The binder, a nanobody, covers one face of a helix in the DUF2922 domain-containing protein from Kurthia, together with the loop that follows it. This surface offers valine, isoleucine and phenylalanine side chains, interspersed with small polar residues and charged ones.

Target sequence: MSKVLKMTFNLLPKGTFVVAVDGVKADVTETEVRTVMESIKASGVFKPKAGEIDSIASAEIVEQTTTPVIA

Starting nanobody: QVQLVESGGGLVQAGGSLRLSCAASGRTDSLHAMGWFRRAPGKEREFVATILLILSPTFYTDSVKGRFTISRDHAKNTVSLQMNSLRPEDTAVYYCAAQLPIGRLVAPEKYDYWGQGTRVTVSA

The predicted pose of the binder on its target:
């Protein structure tokens, strides 16, 4: 099972922008996530059409499981 | 100090694939990012792809998205660039680079260590 880290940023003048990382480790810490999110803000890589990356909004781990009913 | 050694360059026909590798040695435990830049004849060095060493997020320049994949082998301090669907305009010397303090990922001047480069030639 893989976990996806979803990192959400606020945009100026409005809106949000999401960067996702597949396959993150199970024991991801707040410090690690904040460090990565600060690097993304500083990176110069992303130019969202809706606006400019302004601030960290949230981060969450998303995990999905599939239980077969018919094998 | 950190030494970066690239390998995997060569000549390939358009539509083909190559895999570049970059092995990092020395004091690698404080590196923030490792990535790839390229220099085509008569052009300046441009950003291709980078991976952060914390949680391994990946970043690409638009022209290579969907075709190139950067990956990291944590155990060997090795970063690889899988290049698929190569085009003649991908012809360049490819450089591995490493960033010690956090900075702009697209800016070559923010990378502290550089390899010697490996040539990739994509023939029509």
């Amino acid at each position: 099972m893989s976990k996806v880290l979803k990192m959400t940023f606020n945009l100026l003048p409005k809106g949000t922008f999401v960067v996702a990382v597949d396959g993150v480790k199970a024991d991801v810490t707040e410090t690690e996530v904040r460090t990565v999110m600060e690097s993304i803000k500083a990176s110069g890589v992303f130019k969202p059409k809706a606006g400019e990356i302004d601030s960290i909004a949230s981060a969450e781990i998303v995990e999905q499981t599939t239980t077969p009913v018919i094998a | 100090q950190v030494q970066l050694v690239e390998s995997g360059g060569g000549l390939v026909q358009a539509g083909g694939s190559l895999r570049l590798s970059c092995a990092a040695s020395g004091r690698t435990d404080s590196l923030h990012a490792m990535g790839w830049f390229r220099r085509a004849p008569g052009k300046e060095r441009e950003f291709v792809a980078t991976i952060l060493l914390i949680l391994s997020p990946t970043f690409y320049t638009d022209s290579v998205k969907g075709r190139f994949t950067i990956s990291r082998d944590h155990a060997k301090n090795t970063v690889s660039l899988q290049m698929n669907s190569l085009r003649p305009e991908d012809t360049a010397v490819y450089y591995c680079a490493a960033q010690l303090p956090i900075g702009r990922l697209v800016a070559p001047e923010k990378y502290d260590y550089w390899g010697q480069g490996t040539r990739v030639t994509v023939s029509a």

Nothing here is measured in a lab: the structures are predicted, and every effect is judged by computation. Residues are numbered sequentially along each chain, without an antibody scheme.

At the start, CDR2 lays Leu52, Ile54, Leu55 and Pro57 around the target's Val36, while its Phe59 reaches target Ile40, Val45 and Phe46. In CDR3, Leu105 and Val106 make main-chain hydrogen bonds to target Ser43. Each step modifies the baseline, the best design so far, and is compared with it.

## Step 1: R104Q+L105H

With R104Q+L105H, predicted binding is reduced. Leu105 rests against target Ser43 and Val45, whereas histidine only grazes them, and the main-chain bonds to Ser43 disappear. Position 104 is peripheral either way, so losing the leucine is the likelier cause, though the pair is not separated.

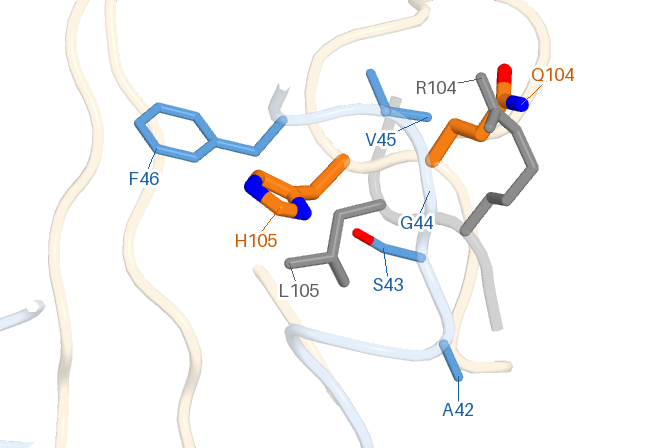
L105H and R104Q near target Ala42 to Phe46, with old side chains gray, new ones orange and target residues blue. Only one of the repeated predictions is pictured each time, with dashes for its possible hydrogen bonds; a bond that most other predictions lack is treated as absent in the text.

## Step 2: Q99L+L105R

Q99L+L105R ranks higher and becomes the baseline. Leu99 brushes target Ser43 and Val45, where glutamine had no lasting contact, and Arg105 trades the old leucine's contacts for a light touch on target Ala42. The binder shifts: Phe47 and Phe59 leave target Val45, while Thr50 and Leu52 settle against target Phe46. Better burial of that ring may explain the gain.

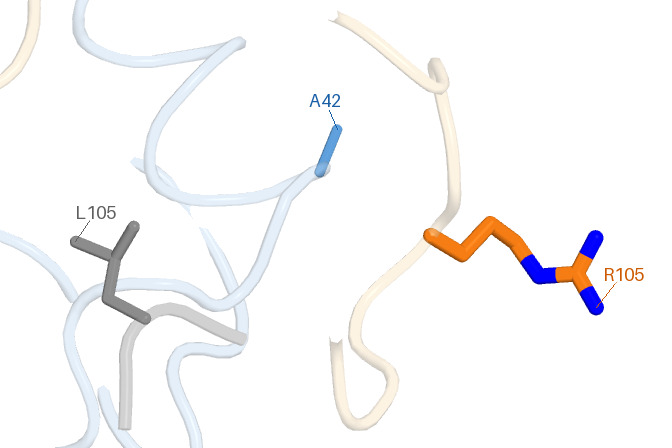
L105R beside target Ala42, with the old binder superposed on the new pose.

## Step 3: P57F+F59W

The predicted effect of P57F+F59W is strongly negative. In the baseline, Pro57 nestles among target Met7, Val36 and Phe46, and Phe59 lies against target Phe17, Phe46, Lys47 and Pro48. The variant cannot be placed reliably, perhaps because the larger rings overfill this patch.

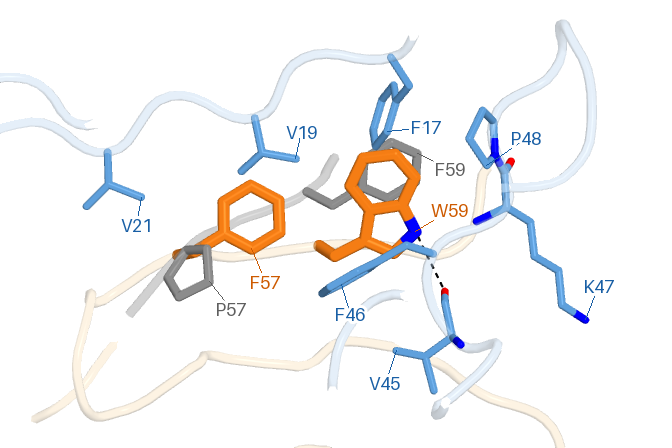
P57F and F59W with target residues including Phe17, Val21 and Phe46.

## Step 4: F59I+V106N

F59I+V106N ranks far lower. Ile59 keeps target Phe17 and Phe46 but misses Lys47 and Pro48, and the binder's Thr50 and Pro57 come off Phe46. Asn106 gives up only a faint contact with target Ala42. A branched aliphatic side chain probably replaces the flat ring poorly.

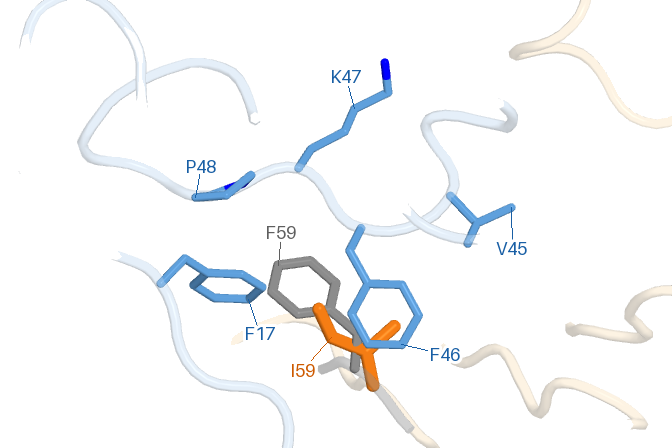
F59I against target Phe17 and Val45 to Pro48.

## Step 5: L55D

L55D alone sharply reduces predicted binding. Leu55 sits at the start of the target helix, among Val28, Glu32, Val33 and Val36. Aspartate yields no dependable model of the complex; presumably a carboxylate is costly to bury among valines and next to a glutamate.

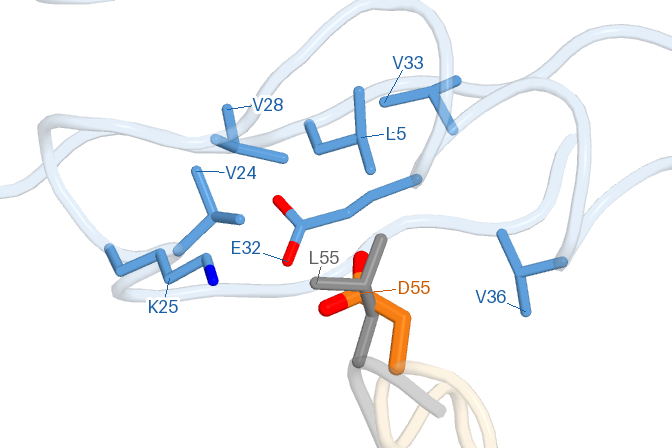
L55D, overlaid on the earlier pose, near target Val28, Glu32, Val33 and Val36.

## Step 6: L55W

L55W also ranks far lower. Tryptophan is hydrophobic enough for the target valines that leucine contacts, yet the binding mode again becomes uncertain. The site appears to select for size and shape as well.

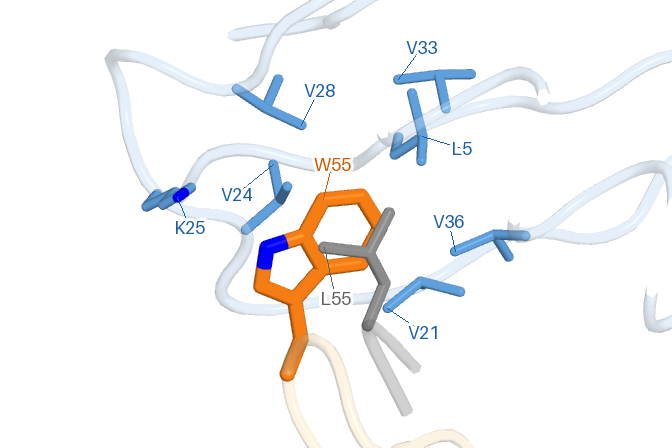
L55W with target residues including Leu5, Val28, Val33 and Val36.

## Step 7: F59W+E109Y

For F59W+E109Y, the predicted effect is negative. Trp59 retains target Phe17, Phe46 and Pro48 but loses Lys47. Tyr109 also drops the glutamate's glancing contact with that lysine, along with a complementary charge. Either loss could matter.

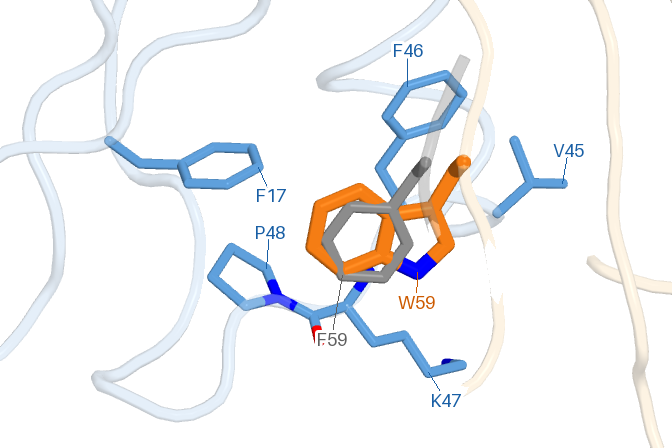
F59W beside target Phe17, Phe46, Lys47 and Pro48.

## Step 8: Y111W

Y111W improves predicted binding and is carried forward. In CDR3, the tyrosine only skims target Val45, while the larger indole sits firmly against it. The main-chain bond from Val106 to target Ser43 also returns, suggesting that better packing steadies CDR3 at the end of the helix.

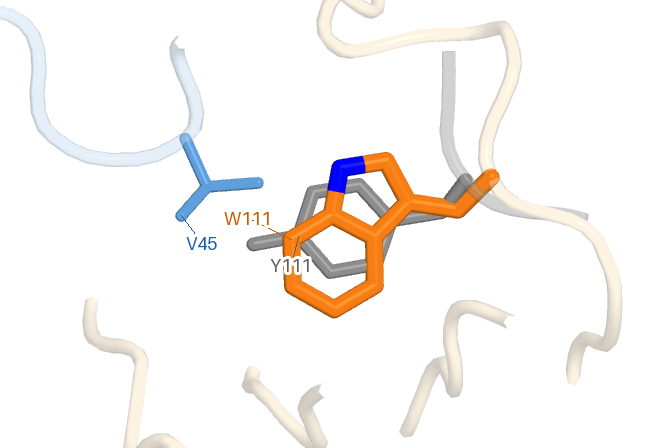
Y111W next to target Val45.

## Step 9: F59S+R105Y

Predicted binding is greatly reduced by F59S+R105Y. Ser59 keeps target Phe46 but loses Phe17 and Lys47, and Tyr105 lacks the main-chain bond that Arg105 now makes to target Ala42. The binder's Val106 and Pro108 also release target Ser43 and Lys47, respectively. Both loops suffer, so either substitution may contribute.

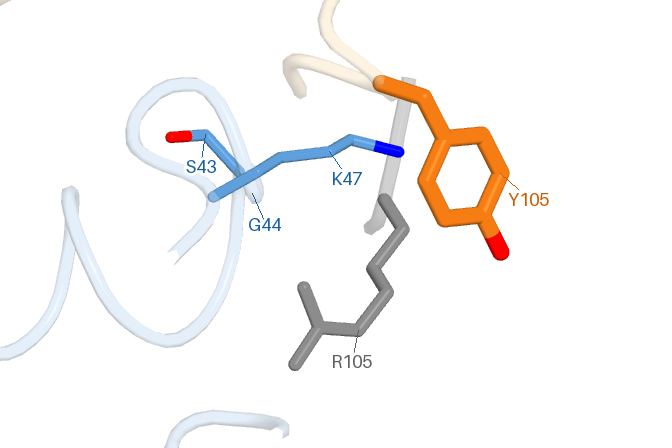
R105Y near target Ser43, Gly44 and Lys47, with the old binder superposed on the new pose.

## Step 10: G103I+V106W

The CDR3 pair G103I+V106W ranks lower. Position 103 stays clear of the target before and after, while Trp106 loses the valine's main-chain bond to target Ser43 and gains nothing. The added bulk may disturb the loop's conformation.

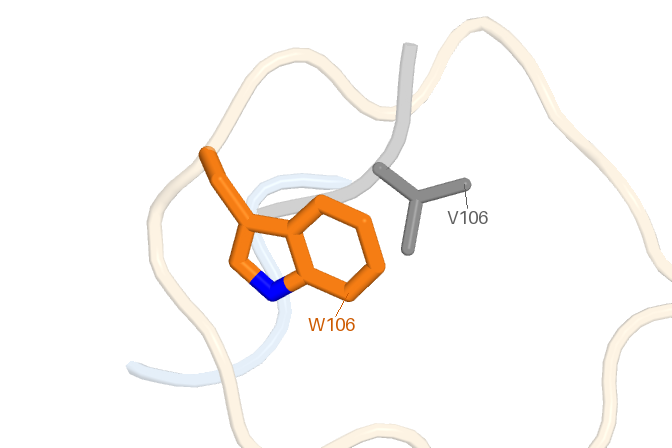
V106W, with the old binder superposed on the new pose and no target residue near enough to draw.

## Step 11: T50R+F59Y

T50R+F59Y has a strongly negative predicted effect. Thr50 and Phe59 both lean on target Phe46, and the variant has no trustworthy placement. A long, charged arginine seems ill suited beside that ring, but the tyrosine's hydroxyl could also interfere.

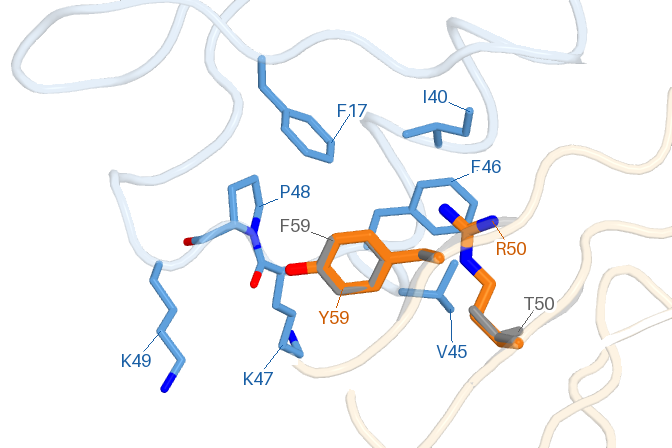
F59Y and T50R, overlaid on the earlier pose, near target Phe17, Ile40 and Val45 to Lys49.

## Step 12: F59H+V106I

F59H+V106I reduces predicted binding. His59 preserves the contacts with target Phe17, Phe46 and Lys47, and even hydrogen-bonds to the Lys47 backbone. However, Ile106 loses the bond to target Ser43, and the binder's Asp62 and Pro108 slip from target Lys49 and Lys47. The new bond apparently does not compensate.

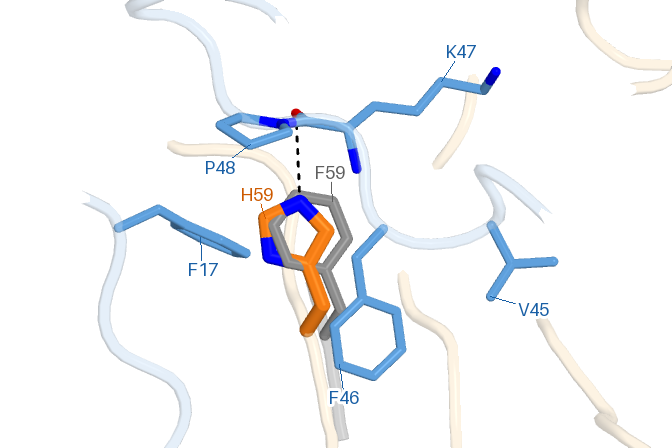
F59H with target Phe17 and Val45 to Pro48.

## Step 13: R105L

The reversion R105L ranks lower. Leucine lies against target Ala42, but the main-chain bonds from positions 105 and 106 to target Ala42 and Ser43 are gone. This isolates a benefit of Arg105 in the present baseline, possibly through how it positions the CDR3 backbone.

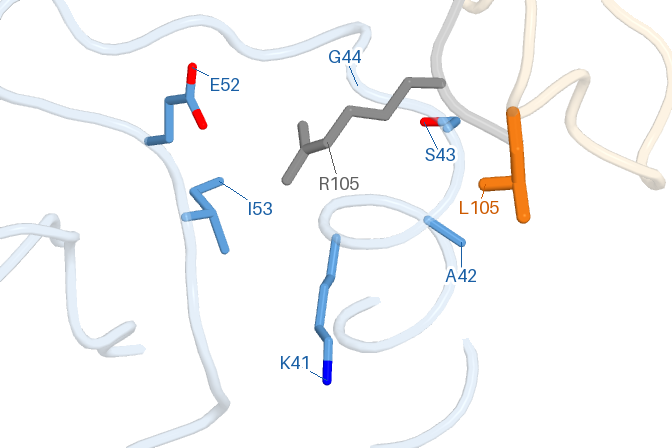
R105L near target Lys41 to Gly44, Glu52 and Ile53.

## Step 14: L55G+L99I

With L55G+L99I, predicted binding is much reduced. Glycine removes the side chain that fits among target Val28, Val33 and Val36, while Ile99 replaces a leucine in light contact with target Val45. No reliable complex emerges. The emptied site at 55 is a plausible cause, given steps 5 and 6, but Ile99 may share the blame.

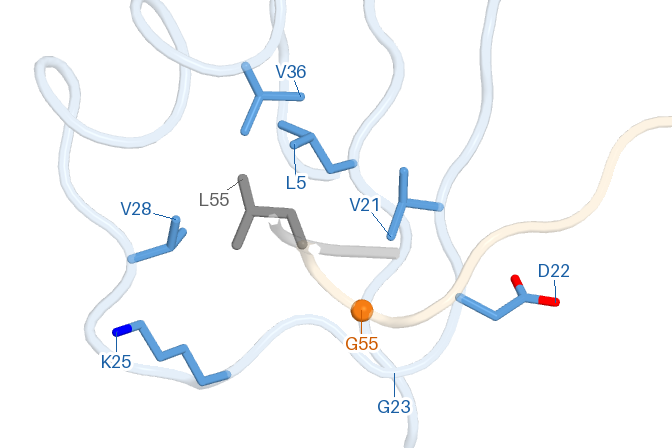
L55G with target residues including Leu5, Val28 and Val36.

## Step 15: P57Y+R104I

P57Y+R104I ranks far lower. Pro57 is enclosed by target Met7, Val21, Val36 and Phe46, whereas Arg104 merely brushes target Ala42 and Ser43. As in step 3, an aromatic at 57 comes with an uncertain pose. That suggests limited room, although neither step changes 57 alone.

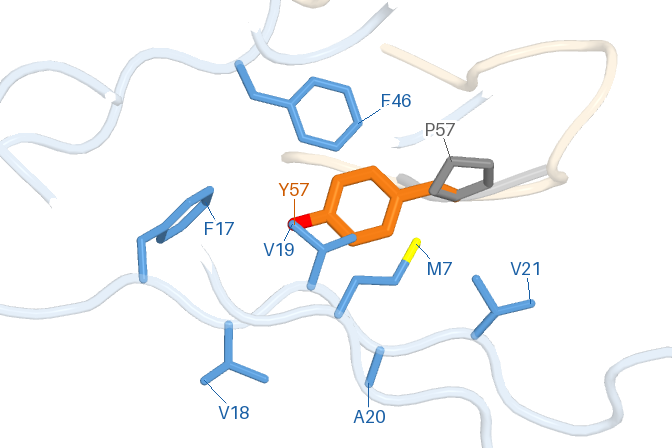
P57Y, overlaid on the earlier pose, near target Met7, Phe17 to Val21 and Phe46.

## Step 16: M34V+I54Q

The predicted effect of M34V+I54Q is positive, and both join the baseline. Gln54 keeps the isoleucine's contact with target Val36 and adds Thr35; its amide may suit this more polar edge of the helix. Position 34, in CDR1, stays off the target but could act indirectly. The bond from Val106 to target Ser43 is lost, so it is evidently dispensable.

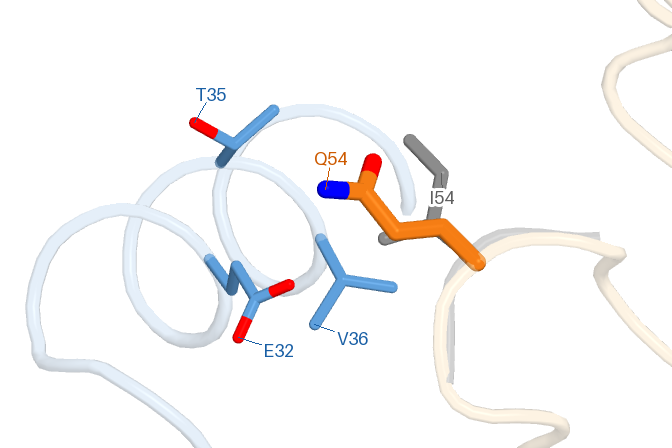
I54Q beside target Glu32, Thr35 and Val36.

## Step 17: L99D

L99D strongly reduces predicted binding. Leucine only grazes target Val45, and aspartate makes no persistent contact. Elsewhere, His32 leaves target Ser39 and loses its hydrogen bond to Ser43, and Gln54 leaves target Thr35, although Phe59 gains target Ile40. Leu99 may support the neighbouring loops in a way that a charged residue cannot.

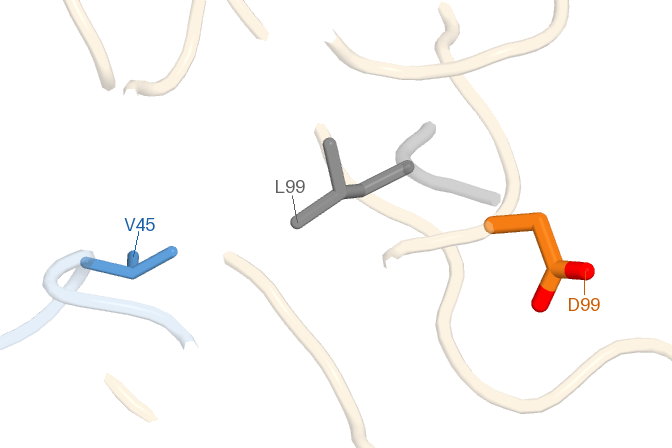
L99D near target Val45.

## Step 18: T58L+L99W

T58L+L99W ranks far lower. Position 58 skims target Val19 and Phe46 as before. Trp99 gains target Ser39, Ala42 and Ser43, and the binder's Phe37 and Phe47 reach target Val45. But His32 loses its bond to target Ser43, Gln54 leaves target Thr35 and Pro57 leaves target Phe46. The indole seems to win contacts by displacing better ones.

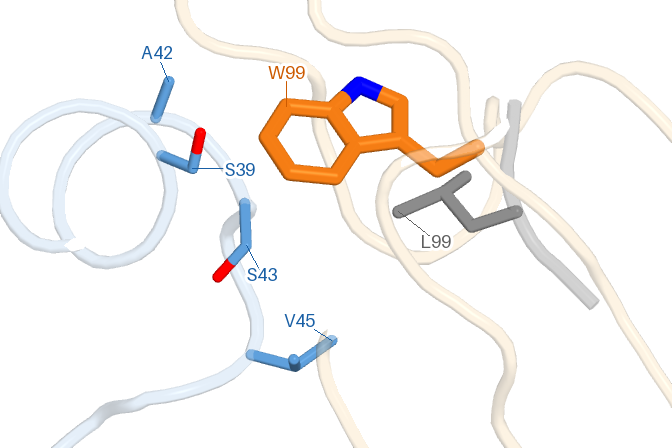
L99W with target Ser39, Ala42, Ser43 and Val45.

## The resulting design

The best design is that of step 16. It carries M34V+I54Q+Q99L+L105R+Y111W, ranks far higher than the start and has a confidently predicted interface.

Final nanobody: QVQLVESGGGLVQAGGSLRLSCAASGRTDSLHAVGWFRRAPGKEREFVATILLQLSPTFYTDSVKGRFTISRDHAKNTVSLQMNSLRPEDTAVYYCAALLPIGRRVAPEKWDYWGQGTRVTVSA

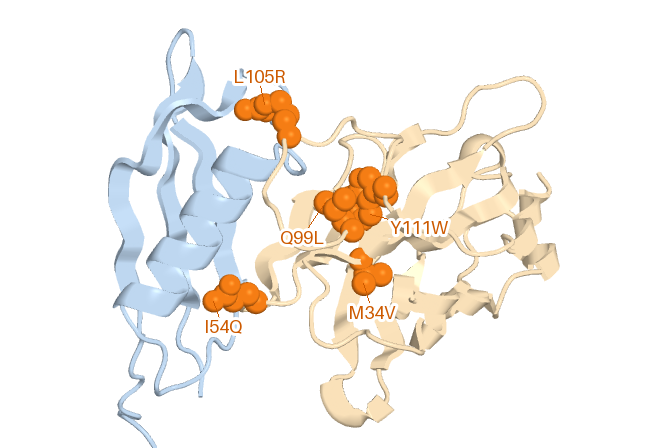
The whole final complex, with the target pale blue, the binder pale orange and side chains that differ from the start as orange spheres.

## What this target wants

The predictions favor a closely fitted, hydrophobic CDR2. Leu55 belongs among the target's valines at the start of the helix, a compact Pro57 between helix and strands, and Phe59 against target Phe17, Phe46, Lys47 and Pro48. Thr50 and Leu52 complete the cover over target Phe46.

In CDR3, they favor tryptophan at 111 against target Val45, arginine over leucine at 105, and a medium-sized nonpolar leucine at 99. Polar groups fit around the rim: Gln54 by target Thr35, His32 hydrogen-bonded to target Ser43, and the framework's Asp62 in a salt bridge with target Lys49.

The predictions argue against aspartate at 55 or 99 and tryptophan at 55. From paired substitutions, they also disfavor glycine at 55, aromatics at 57 or 99, arginine at 50, and every tested replacement of Phe59 or Val106. Extra bulk appears to help where it tightens a loose contact without unseating CDR2.